# Covering an arginine-rich face of a bacterial tRNA adenosine deaminase

## The surface under the binder

What does the binder sit on? The target is the bacterial tRNA-specific adenosine deaminase, an enzyme that converts adenosine to inosine in tRNA. The covered surface joins a helix, running from Val136 to Asn150, to nearby loops that include Arg101 to Ser105. Greasy side chains such as Phe142 and Phe143 lie among many arginines, so the site offers both nonpolar contacts and positive charge.

All structures and binding outcomes here are computed, not measured.

Target sequence: MDHTWMGEALREAEQALRMGDVPIGAVVVKDGRIIGRGRNEIERRGAATAHAEMLALEEAFRHIGDWRLDGCAVYCTVEPCHMCFGACYHSRVARVVYGARAPRSGACGSRGDLREARLFNHDIEVLGAVREEESVRLLQEFFRGVRSANTPRRDARAG

The binder is a small protein of four helices.

Starting binder sequence: SEEEERDEELLEQLRELLEELRAMVEGPDLSPAAMQEMKARYEERLSALGTIGEPMAEQAEELLDEIDVVGFQAARGDPDLMREFIEAARRN

Predicted starting complex, target first:
């Protein structure tokens, strides 16, 4: 199941890639159903908070009609930062699954682990490295695409 | 040849950049001066890639793929830095 739902988060990341955005995607799942989808829209919205996880959570709130996401799991292609993981805590999300690590910003065990601060009366289960190589590949494709658009390469040794 | 020697030097410079980026990602926060030096070296290496020839072009692309991921990792969590990193890639 985790591979299936991460696949849906990766599809959201692919949509961001096609739109020219950094390819990060997320879904919120409850009872075997996706109730929220999000992709990175920081540049598109002009908003530093427009992370894939935040947008997926917002849709899930609308779907449920409540701010409480008990029994929900969040799948994100890149490890959530402190903002997004904190949002999961405030939403009472039960589980967070991520793909690629975020060593400088990740709040789920890389830069820090927000669970260790014990600031909330709620535990979140975390699982990382789910389909990580696919997340990394999308990031690589993004940067290759950015360069190809404006900086052609040639083989200077073609004789 | 001189061209092969220049290409070898470029590859070594990319390897050095990658190792420095990895160290910075796993280490303490960067000073503004260190960050500026890193950005300048990144842009310099990217602009030089257009002159690299076979057989080293594939190695350079693989190194650049790794540099891209580590650079993303370094810039993740700072939207201004992320924008600058993406713009540097666009220019080169």
């Amino acid at each position: 199941m985790d591979h299936t739902w991460m696949g849906e988060a990766l599809r959201e990341a692919e949509q961001a890639l096609r739109m020219g955005d950094v390819p990060i995607g997320a879904v919120v799942v409850k009872d075997g159903r996706i109730i929220g989808r999000g992709r990175n829209e920081i540049e598109r919205r002009g908003a530093a908070t427009a992370h894939a996880e935040m947008l997926a959570l917002e849709e899930a709130f609308r779907h449920i009609g409540d701010w409480r996401l008990d029994g929900c799991a969040v799948y994100c292609t890149v490890e959530p930062c402190h903002m997004c993981f904190g949002a999961c805590y405030h939403s009472r999300v039960a589980r967070v699954v991520y793909g690629a690590r975020a060593p400088r910003s990740g709040a789920c065990g890389s830069r820090g682990d927000l669970r260790e601060a014990r600031l909330f009366n709620h535990d979140i289960e975390v699982l990382g490295a789910v389909r990580e190589e696919e997340s990394v590949r999308l990031l690589q494709e993004f940067f290759r695409g950015v360069r190809s658009a404006n900086t052609p390469r040639r083989d200077a040794r073609a004789g | 040849s001189e061209e092969e020697e220049r290409d070898e030097e470029l590859l070594e410079q990319l390897r050095e950049l990658l190792e420095e980026l990895r160290a910075m990602v796993e280490g303490p926060d960067l000073s503004p001066a260190a960050m500026q030096e890193m950005k300048a070296r990144y842009e310099e290496r990217l602009s030089a890639l257009g002159t690299i020839g076979e057989p080293m072009a594939e190695q350079a692309e693989e190194l650049l793929d790794e540099i891209d991921v580590v650079g993303f990792q370094a810039a993740r969590g700072d939207p201004d830095l992320m924008r600058e990193f993406i713009e540097a890639a666009r220019r080169n």

How does the starting design, the first baseline, meet this surface? Phe72 on helix 3 reaches a nonpolar pocket lined by the target's Val22, Ile24, Val78, Leu139 and Phe143. Binder residues Asp65 and Asp68 form salt bridges with target Arg144 and Arg147. The end of helix 1 and the loop after it meet target Arg104.

## Helices against the target's arginines and phenylalanines

What happens with the mutation Asp65 to Glu on helix 3, which keeps the negative charge but lengthens the side chain? The design is a far poorer predicted binder, and the baseline stays. Asp65 touches target Gln140 and forms a salt bridge with Arg144; with Glu65, the model no longer gives a dependable placement. The extra length may not fit here, which would mean that charge alone is not enough.

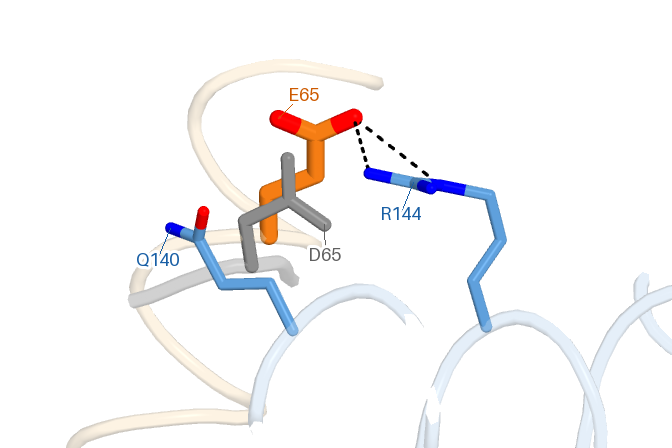
Asp65 to Glu, with the old side chain gray, the new one orange and target residues Gln140 and Arg144 blue. In every panel, a dashed line is a polar contact in that particular model; some don't hold up in repeat predictions, and the text doesn't count them.

Can Val25, near the end of helix 1, be trimmed by the mutation Val25 to Ala? Predicted affinity decreases, so valine remains. Val25 rests against target Pro103 and Arg104, whereas the alanine version has no reliably predicted contacts. A likely reason is that alanine offers less nonpolar surface to these two residues.

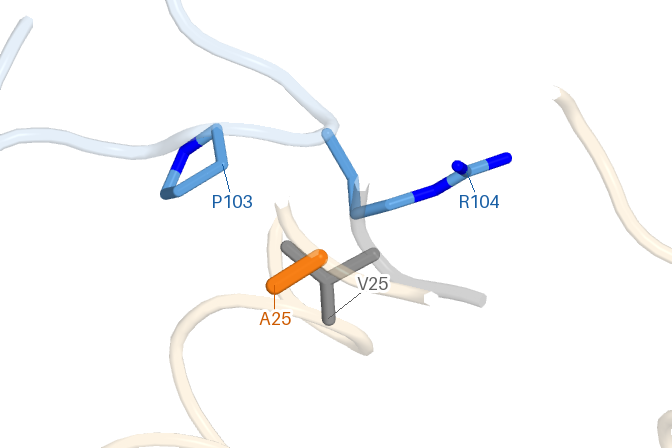
Val25 to Ala beside target residues Pro103 and Arg104.

What if two residues away from the target change together, Glu3 to Val on helix 1 and Leu49 to Met on helix 2? Predicted affinity is essentially unchanged, and the baseline is kept. Neither position has a lasting contact with the target before or after. Elsewhere, Asp65 gains contact with target Arg144 while Asp29 loses its salt bridge with Arg104. The pair appears neutral, though the separate effects remain unknown.

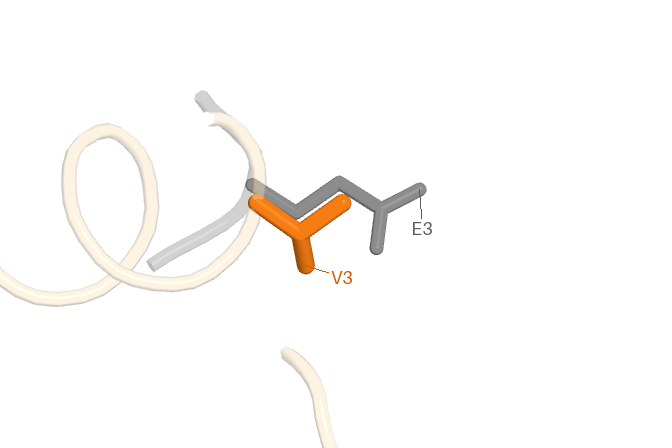
Glu3 to Val, with the old binder laid onto the new pose and no target residue close enough to be drawn.

Does a longer, polar side chain suit helix 4 in the mutation Ala89 to Gln? This design scores below the baseline, which does not change. Ala89 only grazes target Phe143, Val146 and Arg147, and with Gln89 the predicted interface becomes unreliable. The small alanine may suit the limited space better than the bulkier, polar glutamine.

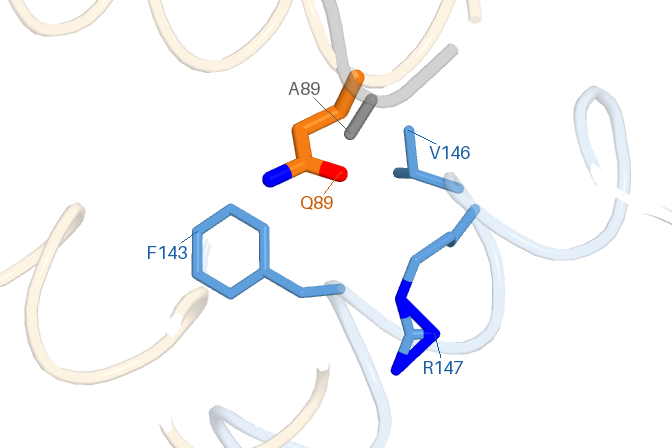
Ala89 to Gln near target residues Phe143, Val146 and Arg147.

## The loops at either end of helix 3

How does the mutation Arg76 to Tyr, in the loop after helix 3, affect binding? It makes a better predicted binder, and Tyr76 enters the baseline. Arg76 lies against target Ser105. Tyr76 instead reaches Ile24, Val78 and Ala102, while its backbone hydrogen-bonds to Ser105. New backbone hydrogen bonds also link Thr51 to target Arg154 and Asp65 to target Gln140. Removing a positive charge from an arginine-rich neighborhood probably helps.

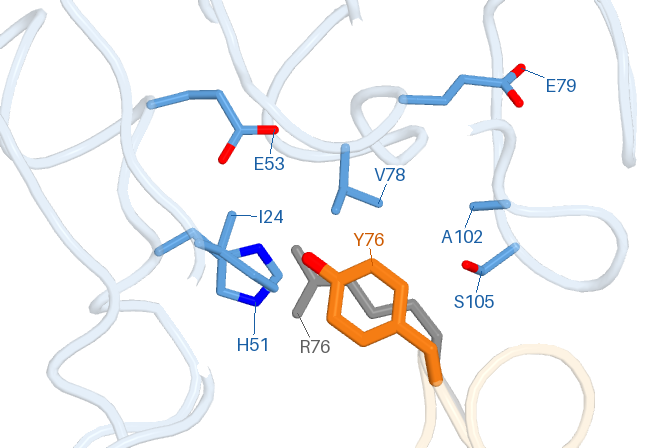
Arg76 to Tyr, with target residues including Ile24, Val78, Ala102 and Ser105.

Would added negative charge help in two other loops, through Leu30 to Glu and Gly53 to Glu together? Predicted affinity decreases, and neither mutation is retained. Leu30 has no steady contact, and Glu30 merely brushes target Arg104; Gly53's slight contact with Arg154 disappears. The backbone hydrogen bonds from Gly27 to Arg104, Thr51 to Arg154 and Asp65 to Gln140 are lost too. Those losses may outweigh any attraction between opposite charges, but the two mutations cannot be separated.

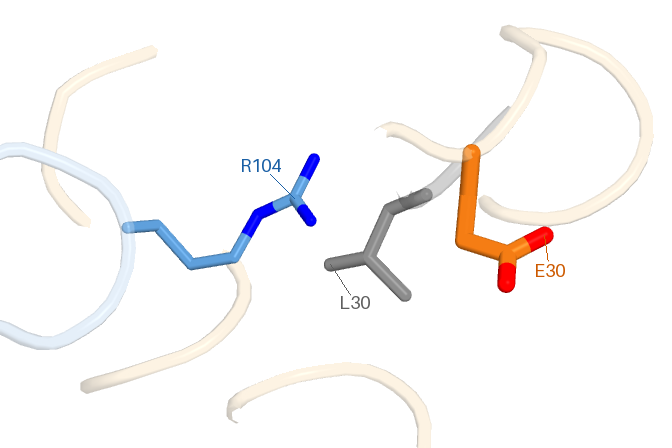
Leu30 to Glu near target residue Arg104.

What does the smaller change Leu30 to Ala do on its own? The result is again a poorer predicted binder, so Leu30 stays. Ala30 lightly touches target Arg104, and the backbone of Ala74 gains a hydrogen bond to that same arginine. In exchange, the backbone hydrogen bonds from Gly27 to Arg104 and from Asp65 to Gln140 vanish. Their loss may explain the decline, since the side chain being removed had no steady contact.

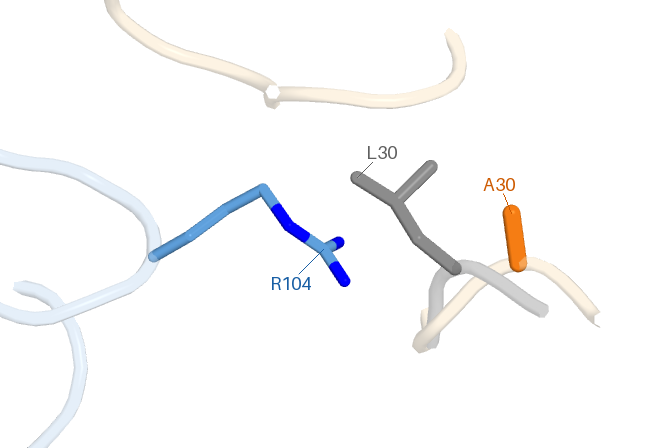
Leu30 to Ala near target residue Arg104.

Is the tyrosine ring at position 76 needed, or will Tyr76 to Gln, made together with Leu49 to Met, do as well? The design scores about level with the baseline, which is left as it is. Gln76 keeps contact with target Ala102 but loses Ile24, Val78 and the backbone hydrogen bond to Ser105. Asp29 also loses its salt bridge with Arg111, and the backbone bonds from Thr51 and Asp65 go. Glutamine is uncharged like tyrosine, which may be part of why it is tolerated, but the accompanying Met49 leaves its own effect uncertain.

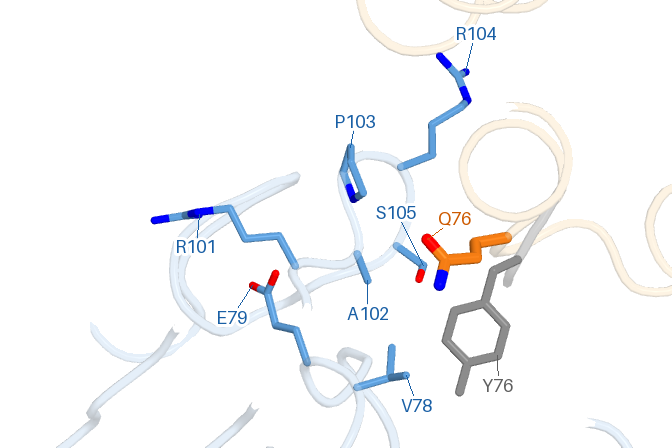
Tyr76 to Gln, with target residues including Val78, Ala102, Arg104 and Ser105.

## Helix 3, from Leu64 to position 74

Leu64 faces target Arg147; what follows from the mutation Leu64 to Ala? This is a far poorer predicted binder, and leucine is kept. Ala64 still touches Arg147, but the whole binder shifts. Leu49 and Asp65 now engage Arg147 and Met82 meets Val22, while Asp65 leaves Gln140 and Ile86 leaves Phe143. With so much moving at once, the contacts do not isolate a cause.

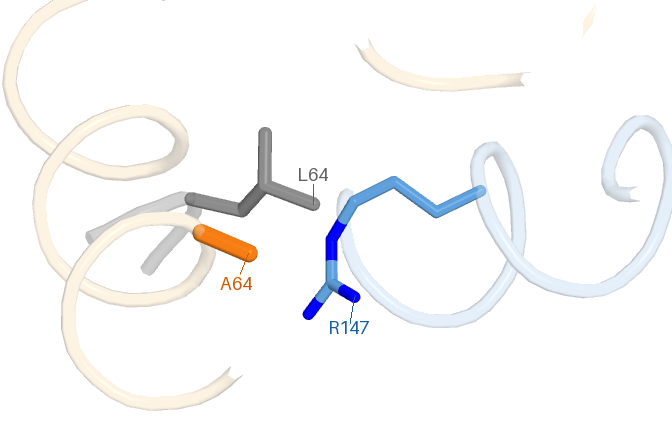
Leu64 to Ala beside target residue Arg147.

What does a large aromatic side chain do near the end of helix 3, in Ala74 to Phe? Predicted affinity increases, and Phe74 joins the baseline. Ala74 had only slight contact with target Arg104, whereas Phe74 lies firmly against it. Glu26 also gains a salt bridge with Arg101, Ala89 meets Phe143 and Arg90 meets Asn150; Phe85 loses Phe143, and the backbone bonds from Thr51 and Asp65 disappear. The broad aromatic ring probably suits the long arginine side chain.

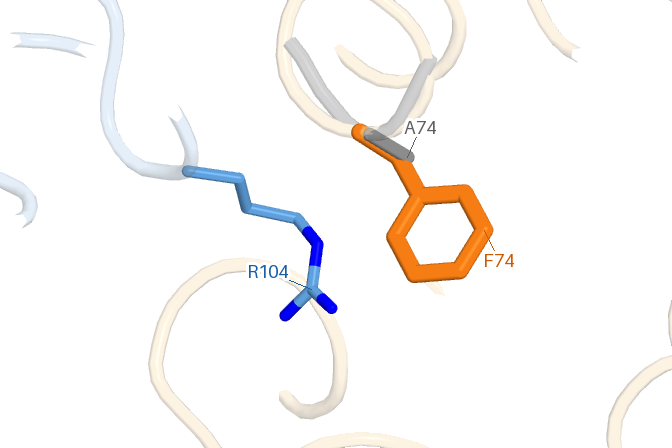
Ala74 to Phe beside target residue Arg104.

With Phe74 in place, how does Leu64 to Ala fare? It scores below the new baseline, so Leu64 remains. The alanine has only marginal contact with target Arg147, where leucine had a fuller one. Less nonpolar surface may contribute to the loss in this setting.

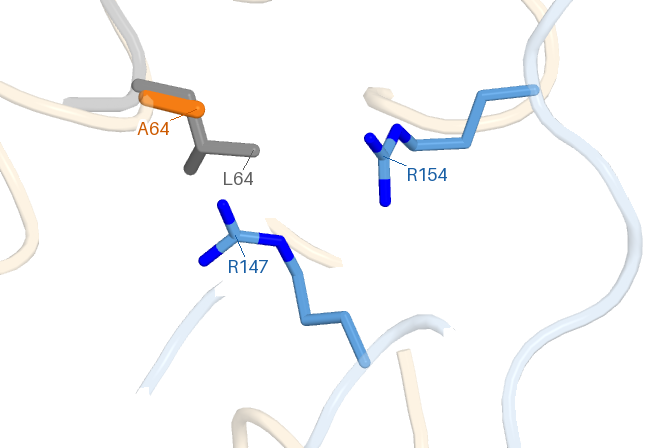
Leu64 to Ala in the Phe74 background, with target residues Arg147 and Arg154.

Does a residue with no steady target contact matter, as in Lys39 to Gln on helix 2? Predicted affinity decreases, and lysine stays. Neither side chain touches the target steadily. Ile86 gains contact with target Phe143 and Arg90 loses Asn150, a mixed exchange that does not explain the result.

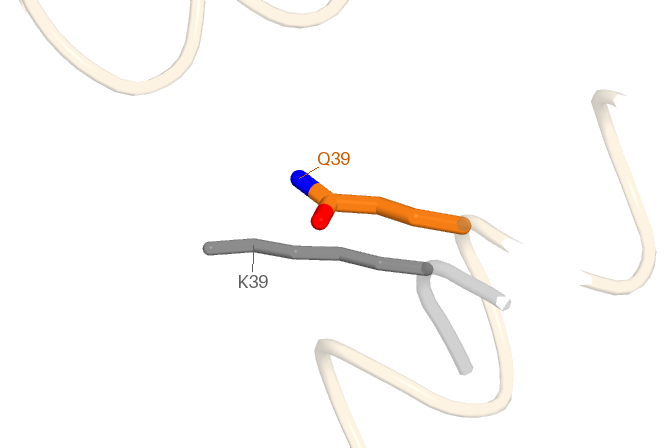
Lys39 to Gln, with no target residue close enough to be drawn.

What if Leu30 to Ala and Leu64 to Ala are made together? The pair gives a better predicted binder, and both alanines are carried forward. Ala30 and Ala64 make only light contact with target Arg104 and Arg147. Asp29 exchanges its salt bridges with Arg104 and Arg111 for a backbone hydrogen bond to Arg104, while Asp65 gains contact with Arg144 and Pro79 with Ile42. Since Ala64 alone is unfavorable in this same background, the gain depends on Ala30 being present; the contacts suggest a rearrangement but do not prove its cause.

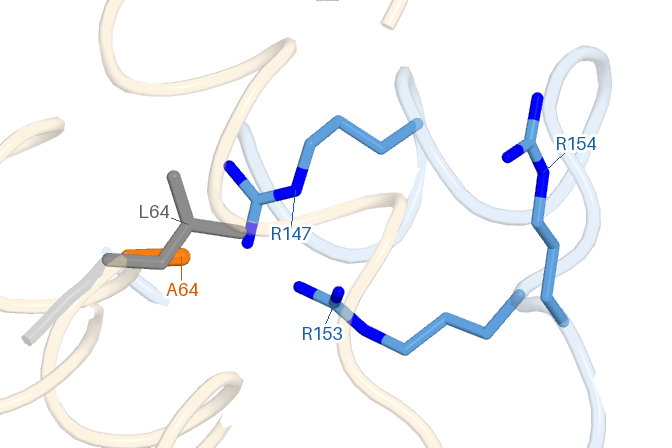
Leu64 to Ala from the paired design, with target residues Arg147, Arg153 and Arg154.

## Arg104 and the binder's outer positions

Can a smaller nonpolar residue replace the ring, through Phe74 to Leu? The design scores far below the baseline, and Phe74 stays. Leu74 makes only slight contact with target Arg104. Asp29 regains salt bridges with Arg104 and Arg111, and Leu49 touches Arg147, yet Glu26 loses Arg101 and the backbone hydrogen bonds from Met24 and Asp29 to Arg104 are gone. Leucine's smaller, non-aromatic side chain is probably a weaker partner for Arg104.

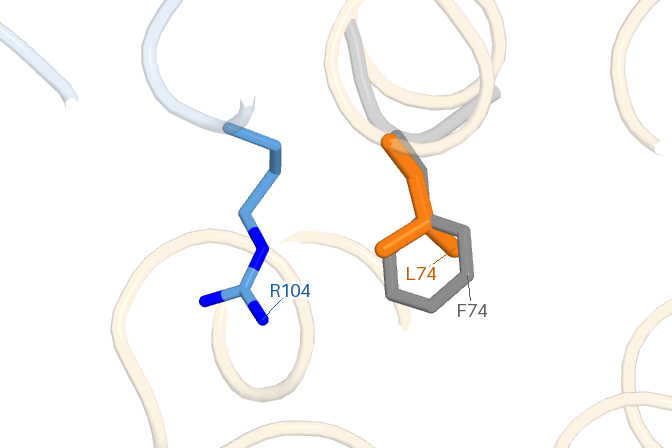
Phe74 to Leu beside target residue Arg104.

What does reversing a charge on helix 2 do, in Glu44 to Arg? It is a far poorer predicted binder, so glutamate is kept. Neither residue steadily touches the target, but the backbone hydrogen bonds from Gly27 and Asp29 to Arg104 are lost, as is Pro79's contact with Ile42. Extra positive charge may be unwelcome near an arginine-rich surface, though no direct contact shows this.

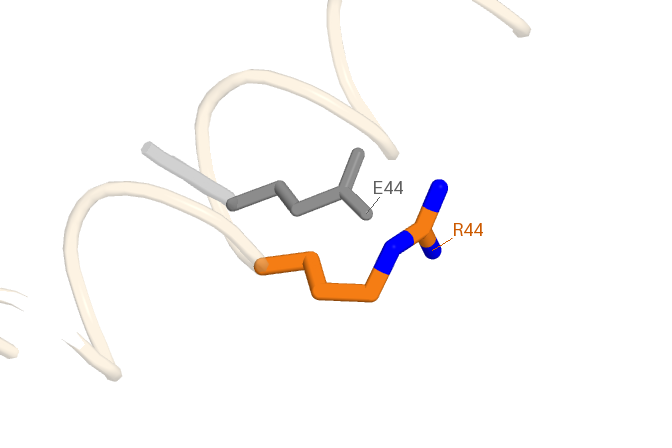
Glu44 to Arg, with no target residue close enough to be drawn.

What comes of pairing Arg45 to Glu on helix 2 with Pro79 to His on helix 4? Predicted affinity falls by a large margin, and neither mutation is adopted. Position 45 has no steady contact either way. His79 keeps Pro79's contact with target Ile42 and adds a hydrogen bond to Glu43. Asp29 regains its salt bridges and Glu61 meets Arg153, but Gly27 and Asp29 lose their backbone bonds to Arg104, and Ile86 loses Val146. The local gain at position 79 does not explain the drop, and the pair cannot be separated.

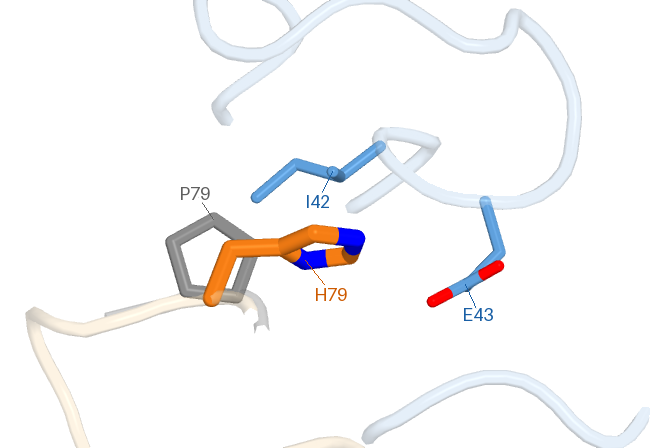
Pro79 to His beside target residues Ile42 and Glu43.

Which design is the overall best? It is the baseline carrying Tyr76, Phe74, Ala30 and Ala64, a far better predicted binder than the starting design.

Final binder sequence: SEEEERDEELLEQLRELLEELRAMVEGPDASPAAMQEMKARYEERLSALGTIGEPMAEQAEELADEIDVVGFQFAYGDPDLMREFIEAARRN

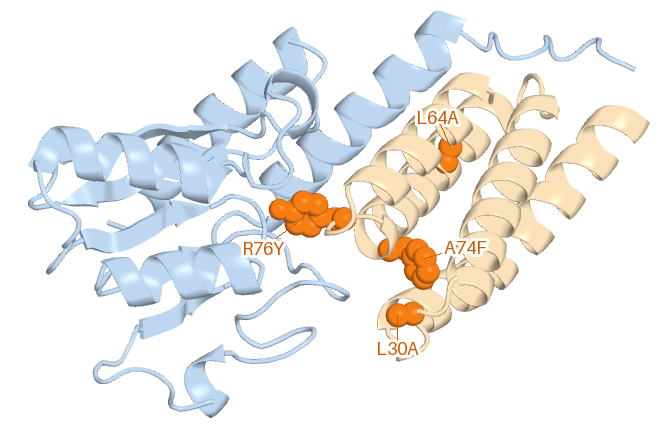
The whole final complex, with the target pale blue, the binder pale orange and the side chains that differ from the start as orange spheres.

## What this target wants from a binder

Which positions carry the interface? In the final model, Phe72 fills the nonpolar pocket, Val69 and Ile86 add nonpolar contacts along the target's helix, and Asp65 and Asp68 pair with Arg144 and Arg147. The predictions favor aspartate over the longer glutamate at 65, valine over alanine at 25, and alanine over glutamine at 89.

Around target Arg104, they favor a large aromatic residue at 74: phenylalanine outscores both alanine and leucine. At 76, tyrosine is preferred to arginine, while glutamine scores about equally when tested with Met49, so losing the positive charge may matter more than the ring.

What calls for caution? Alanine at 64 is unfavorable alone but favorable with Ala30 once Phe74 is present, so these positions are best judged together. Glu44 and Lys39 matter in the predictions despite lacking steady contacts. Nor do more salt bridges guarantee a better design: those from Asp29 return in two designs that score far lower, both of which lose its backbone hydrogen bond to Arg104.